Nanobody edits at a helical surface of a PIN domain nuclease

This site on a PIN domain nuclease from Verrucomicrobiota poses a problem of mixed chemistry. Its largely helical surface sets leucine, isoleucine and alanine beside charged side chains and exposed backbone, so a binder must cover apolar groups while accommodating their polar neighbors. All structures and changes in binding described here are predictions, not measurements.

Target sequence: MGVIVDTSVWSLALQRRNPVDNPQTEALIELIGKGAAIMIGPVRQEILSGVRYTVQFDRLKSALSAFPDEPVKSNDFVEAARICNKCLDSGIVIGNTTCLIGAIAIAREMEILTIDQEFQKLTSVMKVPLYQT

Starting nanobody: QVQLQESGGGLVQPGGSLRLSCAASGFTVSSSHMSWVRQAPGEGREWVSSISRKGGRKWYADSVKGRFTIARDNVKNTLYLLMDSLKSDDTAVYYCAKWNIYPGYELDIYWGQGTQVTVSS

Here is the predicted structure of the unmutated complex.
């Protein structure tokens, strides 16, 4: 179905010194070409929050409008809290956005394309469907 | 200046065919990934089909596989969507888009103005 692309991959693909033929950027291009790249509001916020110059911000905002947000429901936040608590019970602290992405991916049967190590930590506690590059 | 102009829409009966065209200027169609996206009344935009920069890969939404064909003509600098076996659910405004991701915060996405396709008996 769809693949949630987190901020780590978007930022890598957009940074000025992105290496040519980066496997994560190539995966993003393929997912966009398939119509399978899923955006969510917190990721959109994080991408744009890193862009301090107004002209660049506006260009990126406009380009990202091509990717509508997957709707987030109240139960997604409840399940994210359950994930966070499960991680805490195992002595692992995971950020709120990472837990939310995990909850959405599980609930929607979506995979996650990421290079953020928090998702590796999350996989030590529960099955999280990570997209294989 | 990048411009995309769609044409070829119209009213057709169920089971009919149409060919949409997207005339491009300001860039070469083979230098960009290109997509068709549609928007039905009261709905969000739905991805339909894409073709990779050099034409090595083509993708289709499940709802259109086997019925629609994406193609491009590098001589005429035009993207096409060949639509067969049209259904009422295909009624929408169809937009073409060009897009690339380049280093240095160059996420290029440009849209055409759209062409209306109406499938009605």
């Amino acid at each position: 179905m769809g693949v949630i692309v987190d901020t780590s991959v978007w930022s890598l693909a957009l940074q000025r010194r992105n290496p040519v033929d980066n496997p994560q950027t190539e995966a993003l291009i393929e997912l966009i070409g398939k119509g399978a790249a899923i955006m969510i509001g917190p990721v959109r916020q994080e991408i744009l929050s890193g862009v301090r110059y107004t002209v660049q911000f506006d260009r990126l905002k406009s380009a990202l409008s091509a990717f509508p947000d997957e709707p987030v429901k109240s139960n997604d936040f409840v399940e994210a809290a359950r994930i966070c608590n499960k991680c805490l019970d195992s002595g692992i602290v995971i950020g709120n956005t990472t837990c939310l992405i995990g909850a959405i991916a599980i609930a929607r049967e979506m995979e996650i394309l990421t290079i953020d190590q928090e998702f590796q930590k999350l996989t030590s506690v529960m099955k999280v469907p990570l997209y294989q590059t | 200046q990048v411009q995309l102009q769609e044409s070829g829409g119209g009213l057709v009966q169920p089971g009919g065919s149409l060919r949409l065209s997207c005339a491009a200027s300001g860039f070469t169609v083979s230098s960009s990934h290109m997509s068709w996206v549609r928007q039905a009344p009261g709905e969000g935009r739905e991805w339909v089909s894409s073709i990779s920069r050099k034409g090595g890969r083509k993708w289709y939404a499940d709802s259109v596989k086997g019925r629609f064909t994406i193609a491009r003509d590098n001589v005429k600098n035009t993207l096409y969507l060949l639509m067969d076996s049209l259904k009422s659910d295909d009624t929408a405004v169809y937009y073409c888009a060009k897009w690339n991701i380049y280093p240095g915060y160059e996420l290029d996405i440009y849209w055409g103005q759209g062409t209306q396709v109406t499938v009605s008996s």

Residues are numbered sequentially along each chain. At the start, the nanobody meets the target through all three binding loops, chiefly CDR3, and through its framework residues Trp47 and Trp111. Each round edits the best nanobody so far, the incumbent, and is judged against it.

Round 1. Valine in place of Leu107 gives a large predicted loss. The CDR3 leucine rests against a helical patch formed by target Leu60, Ala63 and Leu64, whereas the variant has no reliable placement. Valine is also apolar but is shorter and branches nearer the backbone, so it may fail to reach the patch.

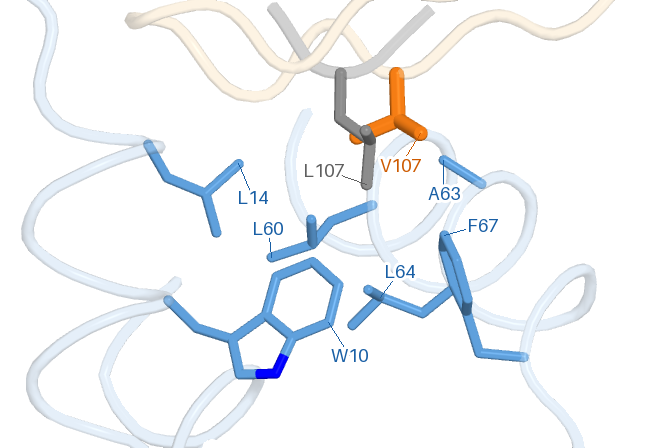
Valine (orange) in place of binder Leu107 (gray), with target residues including Leu60, Ala63 and Leu64 in blue. Only one of the repeated predictions is pictured each time, with dashes for its possible hydrogen bonds; some don't hold up in repeat predictions, and the text doesn't count them.

Round 2. Aspartate in place of Trp59, with lysine in place of Tyr105, is predicted to destabilize the complex greatly. The CDR2 tryptophan covers target Glu30, Gly33 and Lys34. The CDR3 tyrosine lies against target Leu14, Gln15, Val51 and Gln56, with a backbone hydrogen bond to Leu14. The variant's position is uncertain. Trading rings for charges probably sacrifices packing, though either edit could be responsible.

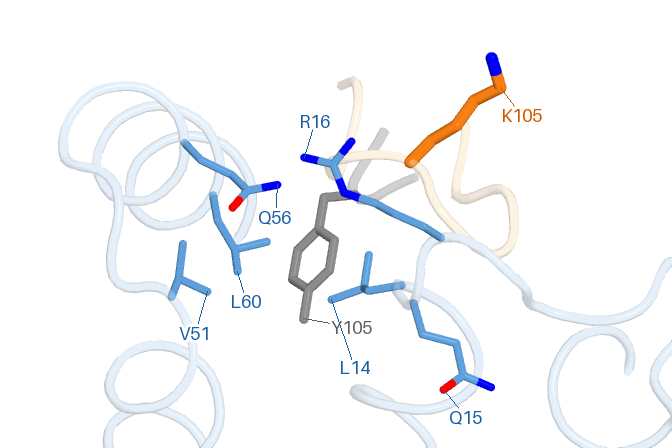
Lysine in place of binder Tyr105, overlaid on the incumbent's pose near target Leu14, Gln15, Val51 and Gln56.

Round 3. Lysine in place of Gly104 and aspartate in place of Leu107 bring a large predicted loss. The glycine's backbone hydrogen-bonds to that of target Gln15, and the leucine covers the patch around target Ala63. No dependable arrangement emerges for the variant. Lysine may strain the loop, and aspartate would be costly to bury, but their effects cannot be separated.

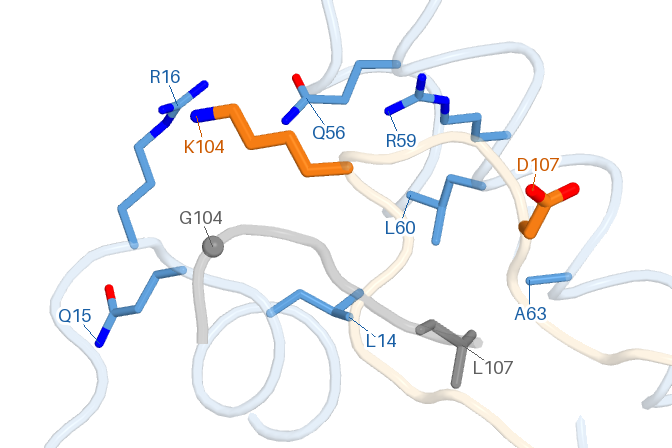
Lysine and aspartate in place of binder Gly104 and Leu107, overlaid on the incumbent's pose near target Gln15, Leu60 and Ala63.

Round 4. With glutamate in place of Pro103 and asparagine in place of Leu107, the predicted loss is again large. The proline touches target Asn18 and may stiffen CDR3. The variant's contacts are unresolved, but a looser loop or a polar amide against target Leu60 and Leu64 could account for the result.

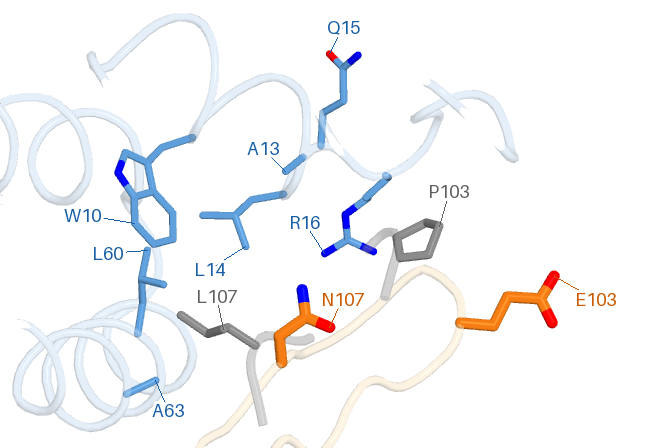
Glutamate and asparagine in place of binder Pro103 and Leu107, overlaid on the incumbent's pose near target Arg16, Leu60 and Ala63.

Round 5. Proline in place of Ile101 and tryptophan in place of Tyr105 are predicted to destabilize the complex severely. The CDR3 isoleucine meets target Ala13 and Leu28, while the tyrosine lies along target Leu14 and Gln15. The variant cannot be placed with confidence. Proline may distort the backbone, or the larger ring may not fit. The starting design remains the incumbent.

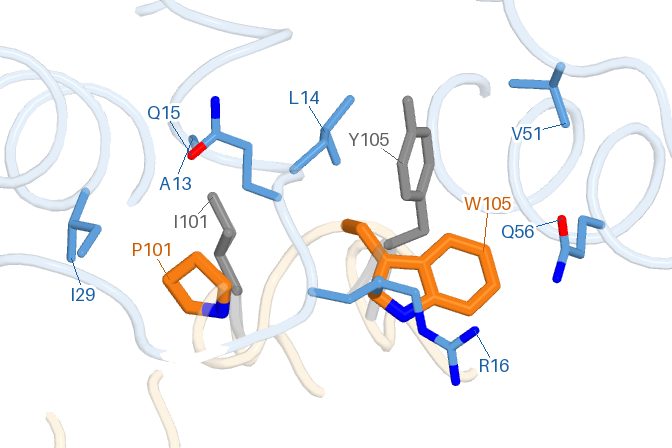
Proline and tryptophan in place of binder Ile101 and Tyr105, near target Ala13, Leu14, Gln15 and Val51.

Round 6. Threonine in place of Arg57, with valine in place of Ile109, yields a predicted gain, and both edits are kept. The CDR2 arginine's salt bridge to target Glu30 disappears, and threonine finds no lasting partner. In CDR3, valine retains isoleucine's contact with target Ala63 but exchanges Phe67 for Ala66. Binder Tyr105 also loses touch with target Val51. A compact side chain may suit the two alanines, and exposed salt bridges often contribute little, although neither edit is tested alone.

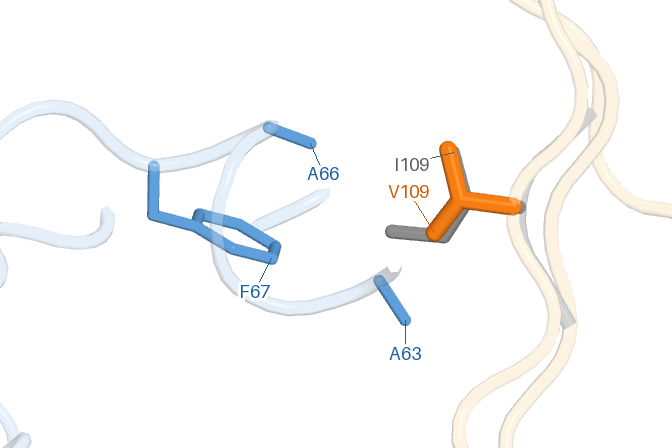
Valine in place of binder Ile109, beside target Ala63, Ala66 and Phe67.

Round 7. Alanine in place of Pro103 and leucine in place of Val109 produce a large predicted loss. In the incumbent, the proline now leans on target Arg16, and the valine sits over target Ala63 and Ala66. The variant has no well-defined binding mode. Alanine may relax the loop, or leucine may crowd the helix.

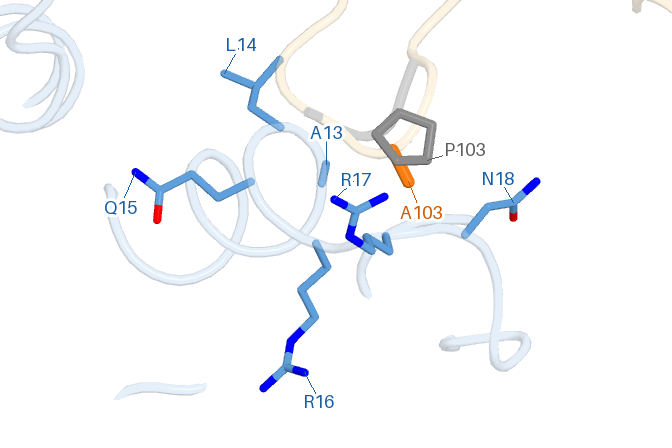
Alanine in place of binder Pro103, near target Arg16, Arg17 and Asn18.

Round 8. Lysine in place of Gly55 and glutamate in place of Asp108 are predicted to stabilize the complex, and this variant becomes the incumbent. Neither position, in CDR2 and CDR3 respectively, touches the target consistently before or after editing. The contacts therefore do not explain the result.

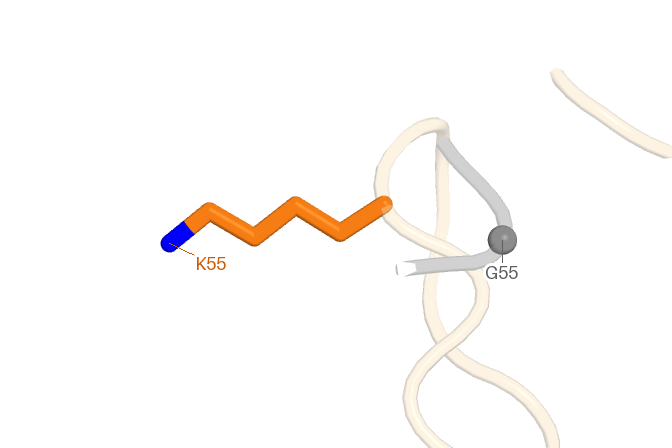
Lysine in place of binder Gly55, with no target residue near enough to draw.

Round 9. Asparagine in place of Ile101, together with aspartate in place of Tyr102, leads to a large predicted loss. The isoleucine contacts target Ala13 and Leu28, while the tyrosine only grazes target Leu14. The variant's placement is unreliable. Both edits put strongly polar groups near apolar surface, where they would probably shed water without finding replacement hydrogen bonds.

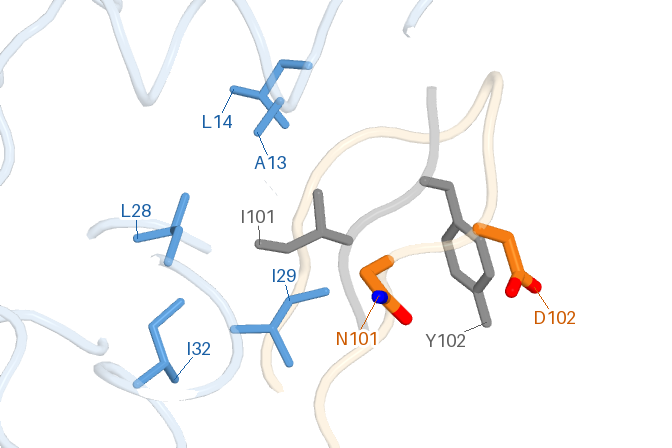
Asparagine and aspartate in place of binder Ile101 and Tyr102, overlaid on the incumbent's pose near target Ala13, Leu14 and Leu28.

Round 10. Isoleucine in place of His33 and tyrosine in place of Glu106 are predicted to destabilize the complex sharply. The CDR1 histidine rests on target Ile29, and the CDR3 glutamate just brushes target Leu14. No trustworthy arrangement is found for the variant. Both replacements are more hydrophobic, which suggests that shape or polarity matters in at least one of these positions.

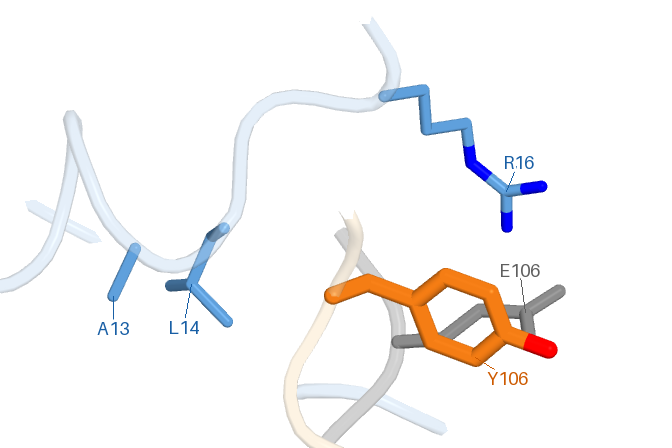
Tyrosine in place of binder Glu106, near target Ala13, Leu14 and Arg16.

Round 11. Methionine in place of Leu107 gives a predicted gain and is carried forward. Where leucine meets target Leu60, Ala63 and Leu64, methionine meets Ala63 and Phe67. Binder Trp47 gains packing against target Ile32 and Phe67 and a hydrogen bond to the backbone of target Ala66. Meanwhile, binder Trp99 parts from target Gly33, and binder Ile101 from target Leu28. The long, flexible, apolar chain may let the interface settle differently, offering a reach that valine, aspartate and asparagine lack.

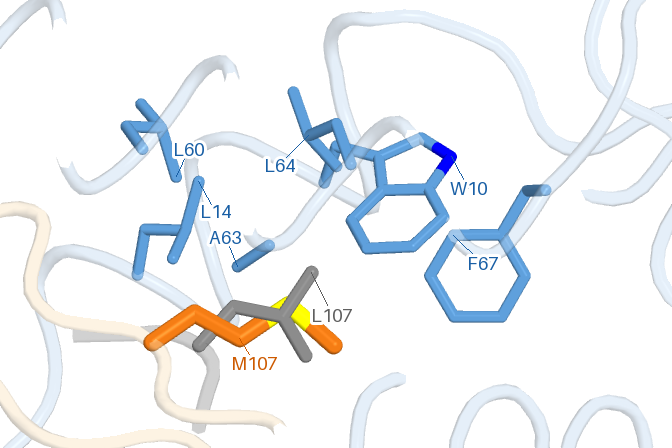
Methionine in place of binder Leu107, near target Leu60, Ala63, Leu64 and Phe67.

Round 12. Methionine in place of Trp59 causes a large predicted loss. The tryptophan now spans target Ile29, Glu30, Gly33 and Lys34, and without it the nanobody has no convincing position. Because glycine lacks a side chain, the helix presumably offers a shallow platform here that a flat ring covers better than a slender chain.

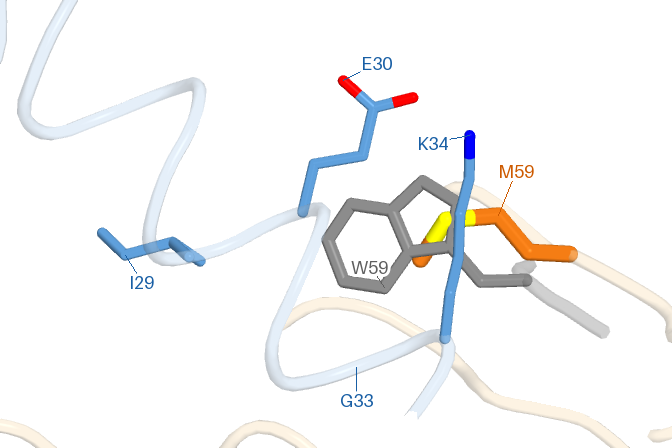
Methionine in place of binder Trp59, beside target Ile29, Glu30, Gly33 and Lys34.

Round 13. Arginine in place of Trp59 is predicted to destabilize the complex greatly. Arginine could in principle pair with target Glu30, but it would also lie near target Lys34, and its contacts cannot be established. Together with the methionine and aspartate variants, this points to the broad ring as the useful feature.

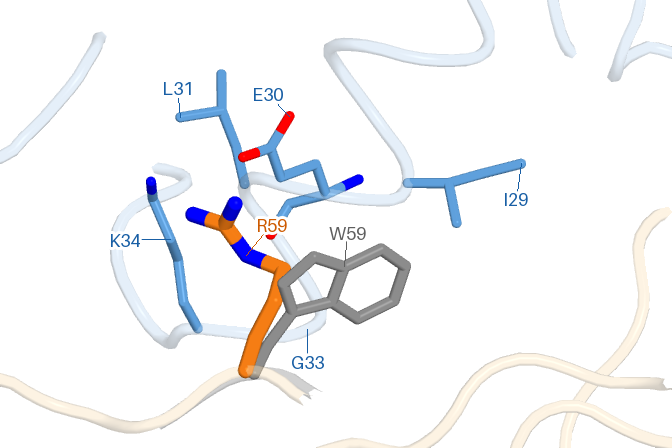
Arginine in place of binder Trp59, overlaid on the incumbent's pose near target Glu30, Gly33 and Lys34.

Round 14. For leucine in place of Pro103 and methionine in place of Gly104, the outcome is a large predicted loss. The proline now lies against target Arg16 and Arg17, and the glycine's backbone hydrogen-bonds to target Gln56 and the backbone of Leu14. How the variant sits is unclear. Proline's rigidity and glycine's unusual backbone angles may shape a turn that the replacements cannot hold.

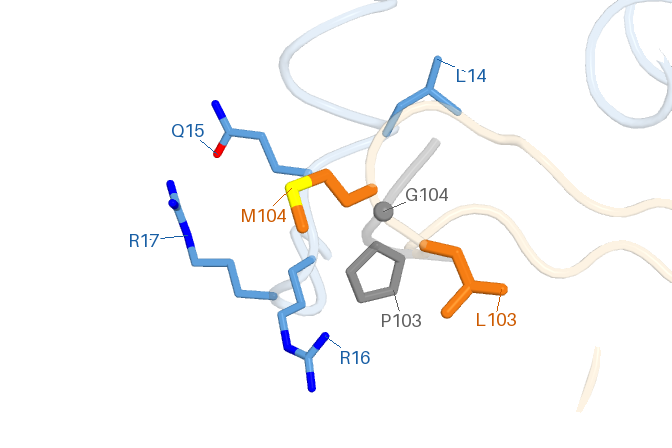
Leucine and methionine in place of binder Pro103 and Gly104, near target Leu14, Gln15, Arg16 and Arg17.

Round 15. Tryptophan in place of Tyr102 results in a large predicted loss, so the incumbent stands. The tyrosine makes only marginal contact with target Leu14, and the variant cannot be reliably positioned. These contacts do not explain the effect, though the larger ring might disturb the fold of CDR3.

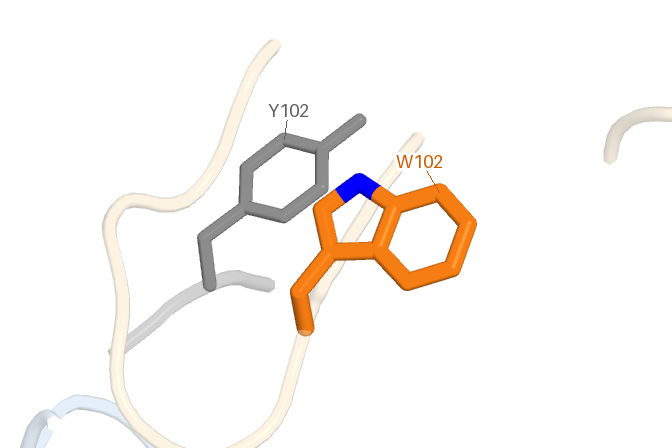
Tryptophan in place of binder Tyr102, with no target residue near enough to draw.

The best design overall comes from round 11 and shows a large predicted gain over the start. It carries Lys55, Thr57, Met107, Glu108 and Val109, and its interface is modelled with confidence.

Final nanobody: QVQLQESGGGLVQPGGSLRLSCAASGFTVSSSHMSWVRQAPGEGREWVSSISRKKGTKWYADSVKGRFTIARDNVKNTLYLLMDSLKSDDTAVYYCAKWNIYPGYEMEVYWGQGTQVTVSS

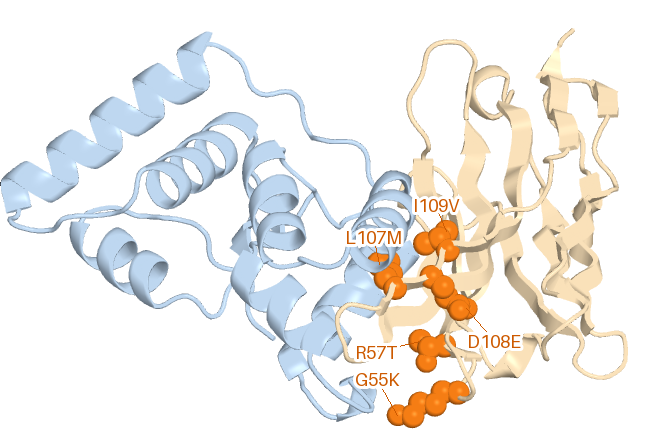
The whole final complex, with the target pale blue, the binder pale orange and side chains that differ from the start as orange spheres.

The predictions favor a binder that covers this target's helices with closely fitted apolar side chains. Around target Ile29 to Lys34, that means a broad ring at binder Trp59, alongside binder His33, Ser50 and Trp99. Around target Ala63 to Phe67, it means a long, flexible methionine at binder position 107 and possibly a compact valine at 109, flanked by framework Trp47 and Trp111.

They also favor preserving binder Ile101 through Tyr105, which follows target Ala13 to Arg17 and makes backbone hydrogen bonds to Leu14. In the final model, binder Tyr105 also hydrogen-bonds to target Ser11, and binder Glu106 forms a salt bridge with target Arg59.

The clearest edits to avoid, by these predictions, are valine at binder position 107, methionine or arginine at 59, and tryptophan at 102. Paired edits also argue, less directly, against polar groups at 101 or 107 and against replacing the binder's Pro103, Gly104 or Tyr105.